# Side-chain swaps in a minibinder against a Brassica F-box associated protein

The target, an F-box associated domain-containing protein from Brassica, possibly a single domain of it: MLISKRCVNECVVDDVLYSHDRVMNTLRAYDPNQKSWRVVEGVEELLARTICSDWSYTVRYGGNLALLFRRPGEIWCAEISLERRLGGEIWGKLSGVIRF

The starting minibinder, 66 residues long: SPARLRRFVLRMLKKLEERSPEAAPVLAAVQQGRKISDENFEIFAEETKNFVIVADDDEVFLFPRQ

Predicted structure:
């Protein structure tokens, strides 16, 4: 069975590649030194709002990440600031959201 | 800032319309504060697959995907 998710775009912010994993519904950051993905912490509540969406799009937005996604009848755009913490964790914080 | 983020999304939609007129109904609905129909959204969503979108401050650039 193929799970078709319309997750369009990966983006790079401050040399880190990010992707919205629609299967696991996580925001992932690729660590090229370990050649592995790690989950961005701190955005679980935001991503829960995307569960019913069949579309999302990640965009580099200055030093932040913008996540666009669908809710019934509208488009949401969430701005996420990113912080690398001790131990190599990457934390995201919702710094703004709008809807149309 | 909400105003800056709103300006980004509107600019992105305008750029998409310039490249893909099929996106016009979504831009119009957003500009008029109307709900976006499922049909119009599906067309818009399919068009976004054709581009990589990059934003920096007040500039939005579309690159053909691959």
């Amino acid at each position: 069975m193929l799970i078709s998710k319309r997750c369009v775009n990966e983006c790079v912010v401050d040399d880190v590649l990010y992707s919205h994993d629609r299967v696991m519904n996580t925001l992932r950051a690729y660590d090229p030194n370990q050649k592995s993905w790690r989950v961005v912490e701190g955005v679980e509540e935001l991503l829960a709002r995307t569960i019913c969406s069949d579309w999302s799009y990640t965009v580099r937005y200055g030093g932040n990440l913008a996540l666009l996604f669908r809710r019934p009848g509208e488009i949401w755009c969430a701005e996420i600031s990113l912080e690398r913490r001790l131990g190599g964790e990457i934390w995201g914080k919702l710094s703004g959201v709008i809807r149309f | 800032s909400p105003a800056r983020l709103r300006r980004f999304v509107l600019r992105m939609l305008k750029k998409l319309e310039e490249r893909s007129p099929e996106a016009a109904p979504v831009l119009a609905a957003v500009q008029q504060g109307r709900k976006i129909s499922d049909e119009n959204f599906e067309i818009f969503a399919e068009e976004t697959k054709n581009f990589v979108i990059v934003a920096d401050d007040d500039e939005v650039f579309l690159f053909p995907r691959q």

The site lies mainly on the target's strands. Binder helix 1 covers target Tyr61, Cys77, Ile98 and Phe100, with helix 2 also reaching Phe100. Helix 3 meets target Trp55, Arg70 and Ile75, and strand 1 runs along target Tyr57 to Gly62. All structures and outcomes here are computed, and none comes from an assay. Each mutant is compared with the baseline, the best design up to that point.

## F41Y/I53Y/A55V

F41Y/I53Y/A55V is predicted to weaken binding greatly. In binder helix 3, Phe41 packs against target Trp55, Arg70 and Ile75. Tyrosine gains a hydrogen bond to target Asp54 but leaves Trp55 and Ile75. On strand 1, Tyr53 loses target Val59, and Val55 lacks alanine's backbone bonds to target Arg60 and Gly62. Any of these losses could contribute.

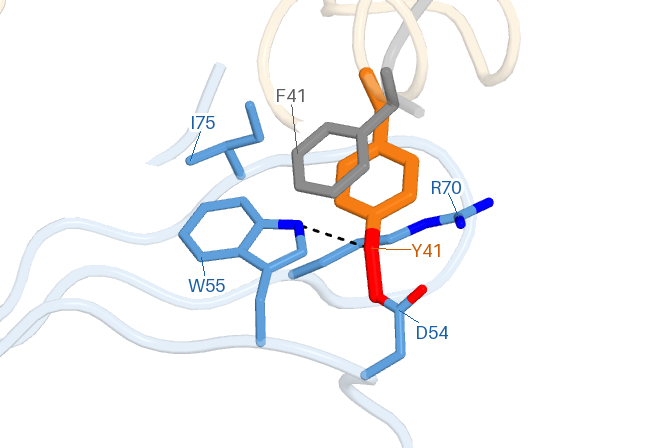
F41Y beside target Asp54, Trp55, Arg70 and Ile75, with the old side chain gray, the new one orange and target residues blue. Each close-up shows one of several predicted models, with close polar atoms joined by dashes; only those that persist from model to model count as bonds in the text.

## P2E/V54E

With P2E/V54E, predicted affinity is higher, and this mutant becomes the baseline. Binder Pro2, in helix 1, only grazes target Ile98, whereas glutamate packs against it. On strand 1, Glu54 turns valine's marginal contact with target Arg60 into packing and a salt bridge. Charge pairing plausibly helps, although neither swap is tried alone.

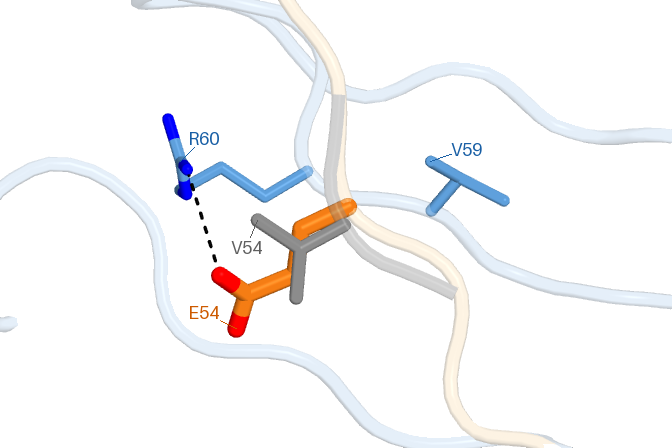
V54E with target Val59 and Arg60.

## V52F/D56S

V52F/D56S is far less likely to bind, by the model. Both swaps lie on binder strand 1. Phe52 reaches target Tyr57 and Val59 better than valine does, while Ser56 gives up aspartate's faint contact with target Tyr61 and Gly62. The pose shifts and binder Arg4 loses its salt bridge to target Glu79, so the added packing may come at the expense of overall fit.

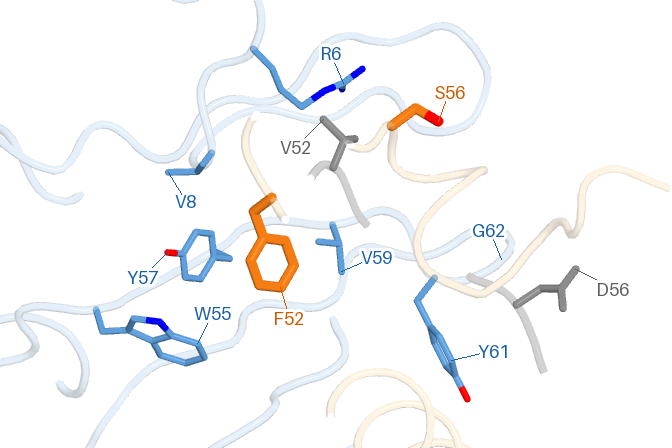
V52F and D56S near target Tyr57, Val59, Tyr61 and Gly62.

## E2Q/L5I/D57E

E2Q/L5I/D57E leaves predicted affinity about the same, and the baseline stands. In binder helix 1, Gln2 loosens contact with target Ile98, and Ile5 exchanges target Tyr61 for Cys77. The longer Glu57 loses the binder loop's hydrogen bond to target Tyr61. These contacts may be dispensable, or offset by gains elsewhere along the helix.

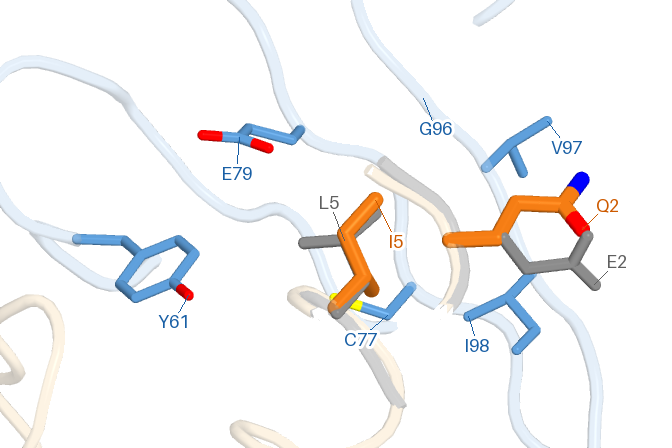
L5I and E2Q with target Tyr61, Cys77, Glu79 and Ile98.

## F41Q/A55D

F41Q/A55D is computed to be unfavorable. Binder Gln41 hydrogen-bonds to the backbone of target Gly73 and keeps Ile75, but abandons Trp55 and Arg70. Binder Asp55 retains alanine's contacts. As with Tyr41, a polar bond seems a poor substitute for a ring against target Trp55, though the new charge at 55 could also matter.

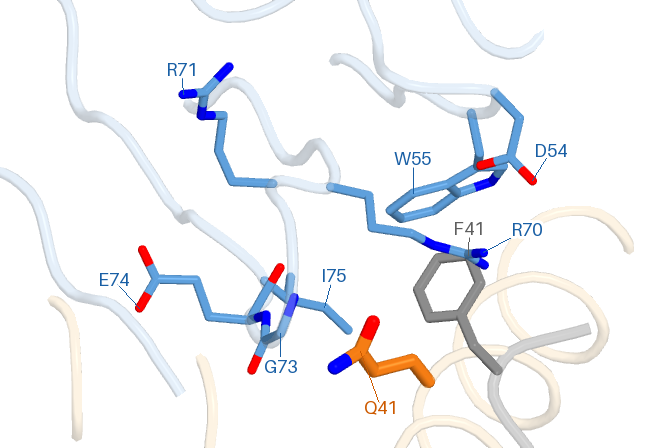
F41Q among target Trp55, Arg70, Gly73, Glu74 and Ile75.

## F8M/V26F/T48L

F8M/V26F/T48L is predicted to strengthen binding, and all three swaps are carried forward. In binder helix 2, Phe26 spans target Ile75 and Phe100, where valine scarcely reaches Ile75. In helix 3, Leu48 gives up threonine's hydrogen bond to target Trp55, still packs on Trp55 and Tyr57, and adds a backbone hydrogen bond with Tyr57. Met8 in helix 1 keeps target Tyr61 but releases Val59 and Cys77. Better nonpolar coverage around 26 and 48 may outweigh that loss.

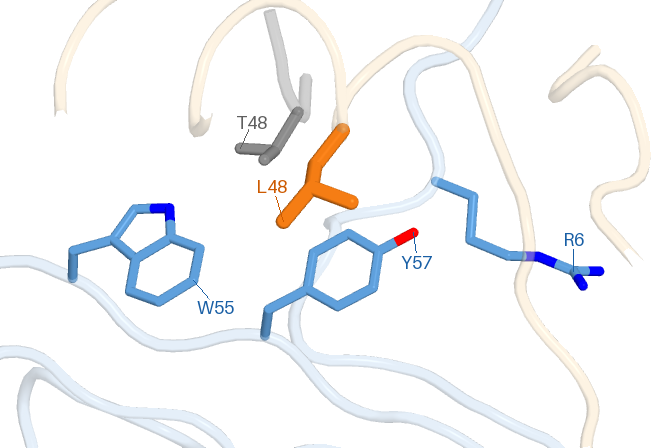
T48L against target Trp55 and Tyr57.

## R4M/E54H

Predicted affinity is much lower for R4M/E54H. Binder Met4 cannot form arginine's salt bridge with target Glu79. Binder His54 loses the bridge to target Arg60 and instead makes a backbone hydrogen bond with target Lys5. The pose shifts, perhaps because charge pairing is removed from helix and strand together.

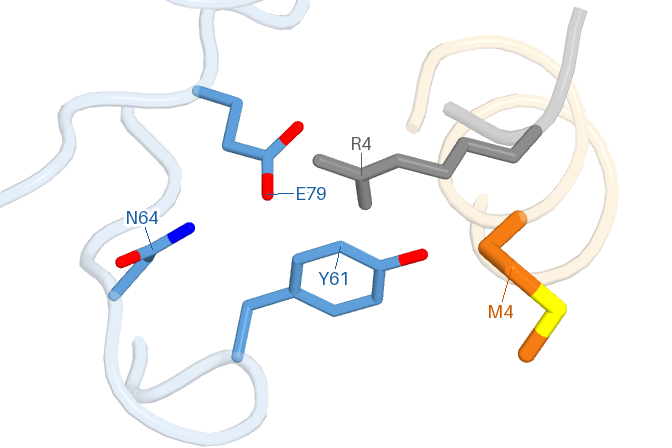
R4M near target Tyr61 and Glu79.

## F26L/F44Y/D57P

F26L/F44Y/D57P is computed to be strongly unfavorable. The smaller binder Leu26 reaches neither target Ile75 nor Phe100. Tyr44 in helix 3 keeps target Trp55 and adds Ile75, while Pro57 loses the hydrogen bond to target Tyr61. Since Glu57 also loses that bond at no net cost, the missing ring, the added hydroxyl or proline's rigidity are likelier causes.

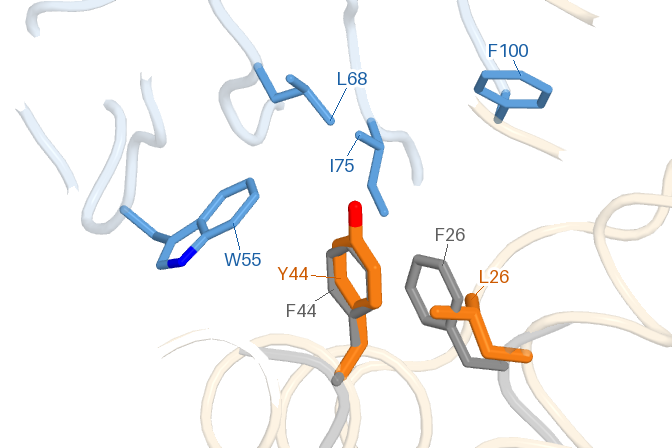
F44Y and F26L with target Trp55, Ile75 and Phe100.

## A55F/R65F

By the model, A55F/R65F is less likely to bind. Binder Phe55 keeps the backbone bonds and adds packing on target Val59 and Tyr61. In a binder loop, Phe65 contacts target Lys5 and Arg6 where arginine touches Val8. Meanwhile, binder Arg4 loses target Tyr61 and Glu79, suggesting that the new bulk disturbs neighboring contacts.

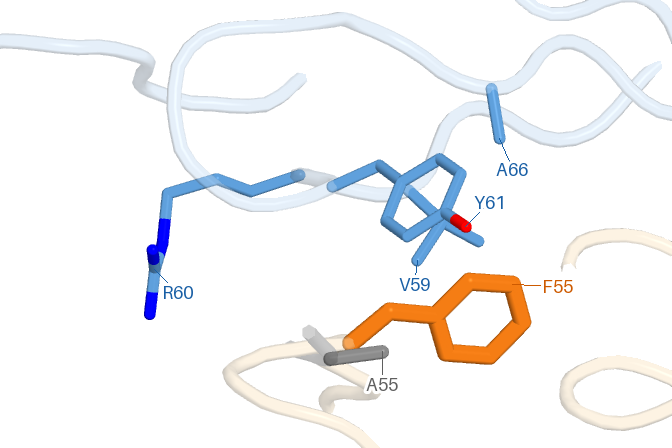
A55F beside target Val59, Arg60 and Tyr61.

## L48I/D56L

L48I/D56L is predicted to weaken binding severely. The model cannot place this mutant with confidence, so its contacts offer no explanation. In the baseline, binder Leu48 rests on target Trp55 and Tyr57, and Asp56 lies at the fringe of the site. Altered branching at 48 or a hydrophobic replacement for the charge at 56 could be responsible.

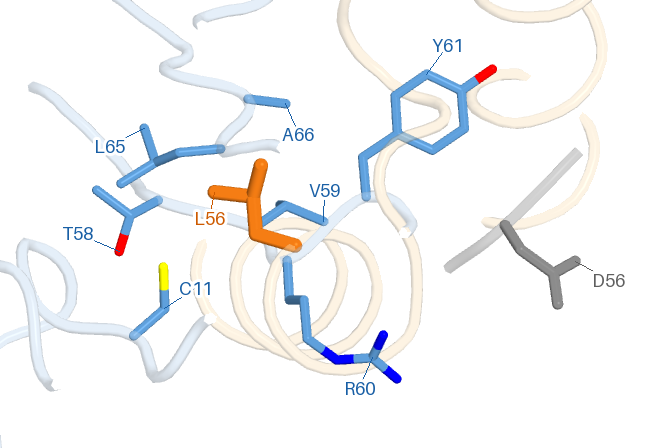
D56L laid onto the earlier design's pose, near target Val59, Arg60 and Tyr61.

## E2D/F26A/A55G

For E2D/F26A/A55G, predicted affinity is lower. Binder Asp2 still packs on target Ile98, and Gly55 keeps the backbone bonds. Ala26, like leucine, loses target Ile75 and Phe100. That is the clearest local loss, although glycine may also loosen the binder's strand.

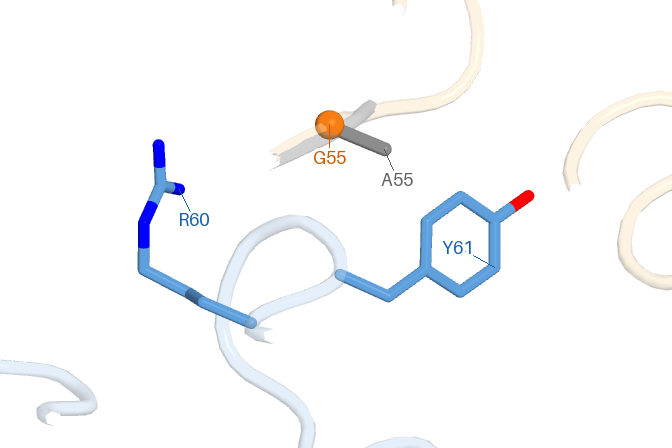
A55G with target Arg60 and Tyr61.

## R4K/I53V

R4K/I53V is computed to be favorable and becomes the baseline. Binder Lys4 only brushes target Tyr61 and drops the Glu79 salt bridge, so that bridge appears nonessential. Val53 keeps isoleucine's packing on target Tyr57 and Val59 but loses a backbone bond to Arg60. These losses do not explain the gain. It may come from helix 1, where binder Glu2 now bonds to the backbone of target Val97, and binder Arg6 and Leu10 reach target Phe100, which binder Leu13 and Phe26 release.

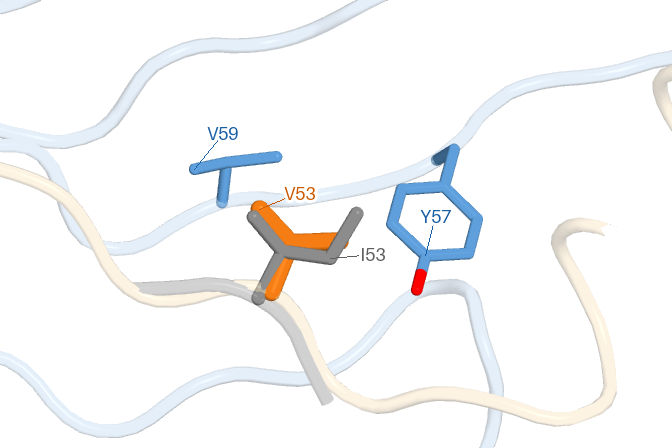
I53V against target Tyr57 and Val59.

## R11K/A24R

R11K/A24R is computed to be roughly neutral and is not kept. Binder positions 11 and 24, in helices 1 and 2, have no lasting contact with the target before or after, which probably explains their tolerance.

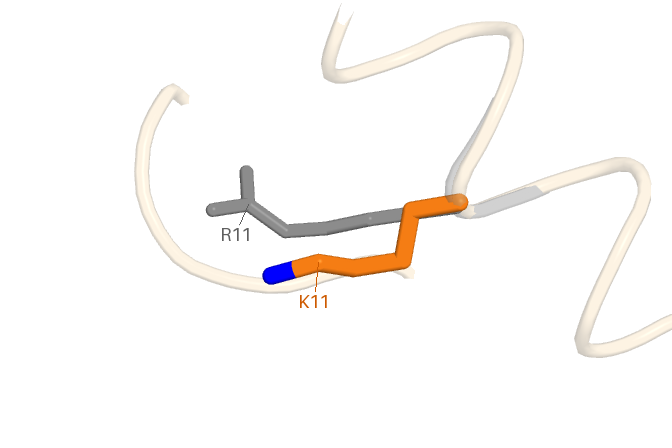
R11K, with no target residue close enough to be drawn.

## M12F/A55K

The model makes M12F/A55K much less likely to bind. In binder helix 1, Phe12 loses even methionine's light contact with target Val59 and Leu68. Binder Lys55 packs on target Tyr61, but the backbone bonds to Arg60 and Gly62 disappear and the pose shifts. Disrupted strand pairing is a plausible cause, as with Val55.

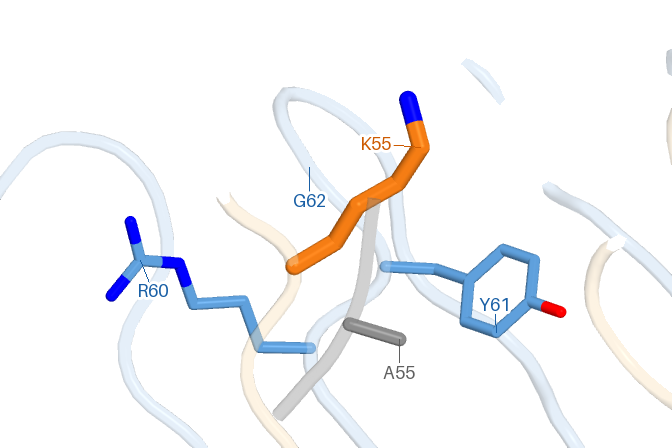
A55K near target Arg60, Tyr61 and Gly62.

## R6K/F44Y

R6K/F44Y is predicted to weaken binding. Binder Arg6 packs on target Ile98 and Phe100 and hydrogen-bonds to the Arg99 backbone, whereas lysine keeps only Ile98. Arginine's broad guanidinium group may therefore supply more than charge. Binder Tyr44 still touches target Trp55, but its hydroxyl cannot be excluded as a cause.

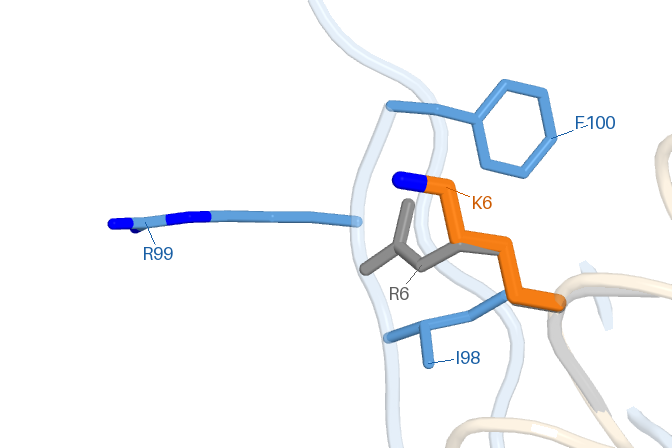
R6K with target Ile98, Arg99 and Phe100.

## K35R/V52R/D57G

Predicted affinity is essentially unchanged by K35R/V52R/D57G, so the baseline stays. In a binder loop, Arg35 packs on target Gly73 as lysine does. Binder Arg52 remains marginal to target Tyr57. Binder Gly57 loses target Tyr61 altogether, again suggesting that this loop contact is dispensable.

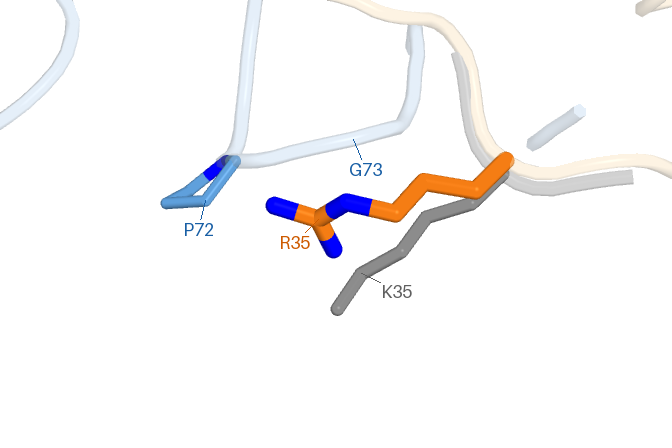
K35R beside target Pro72 and Gly73.

## E2W/I36V/L48Y

E2W/I36V/L48Y is computed to be highly unfavorable. Binder Trp2 keeps target Ile98 but loses Gly96 and the Val97 backbone bond. The shorter Val36, in a binder loop, retains its backbone bond to target Gly73 but no longer packs on Gly73, Glu74 or Ile75. Binder Tyr48 keeps target Tyr57 and leaves Trp55. Contact thins in each region, so no single swap can be blamed.

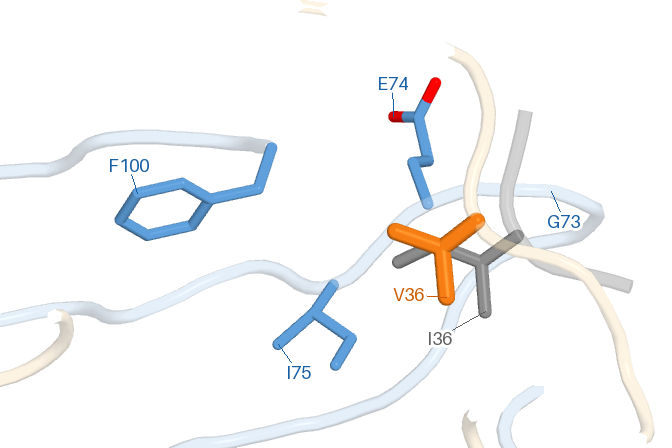
I36V with target Gly73, Glu74, Ile75 and Phe100.

## The final design

The best design carries P2E/R4K/F8M/V26F/T48L/I53V/V54E: SEAKLRRMVLRMLKKLEERSPEAAPFLAAVQQGRKISDENFEIFAEELKNFVVEADDDEVFLFPRQ

Its predicted affinity is far higher than that of the starting design, and its interface is modelled with confidence.

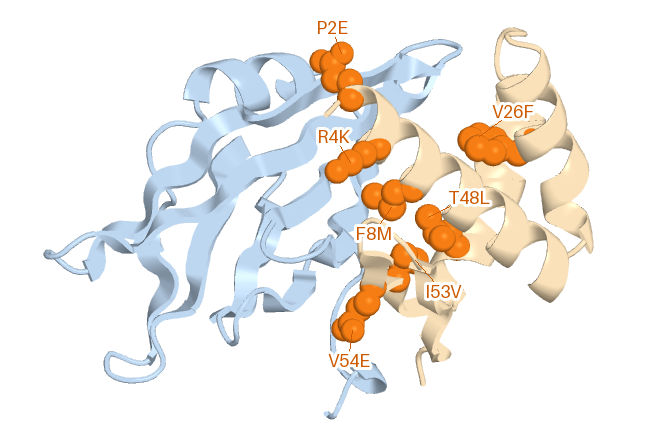
The final complex, with the target pale blue, the binder pale orange and side chains that differ from the start as orange spheres.

## What the target wants

Because swaps are always made in combination, preferences at single positions are inferences. The predictions favor nonpolar coverage of target Trp55, Tyr57 and Ile75, supplied by binder Phe26, Ile36, Phe41, Phe44 and Leu48. Along helix 1, binder Leu5, Val9 and Leu10 cover the stretch from target Cys77 to Phe100, with Glu2 and Arg6 bonding to the target backbone. On strand 1, the predictions favor a compact hydrophobic residue at 53, glutamate at 54 opposite target Arg60, and alanine at 55 with its backbone paired to the target.

The predictions argue against shrinking binder 26 or 36, adding polar groups at 41 or 44, and replacing Arg6, Leu48, Ala55 or Asp56. Binder positions 11, 24 and 35 appear to tolerate basic side chains, and 57 accepts glutamate or glycine, though perhaps not proline. Added bulk is no guarantee of higher predicted affinity, particularly where it unsettles the pose or the strand pairing.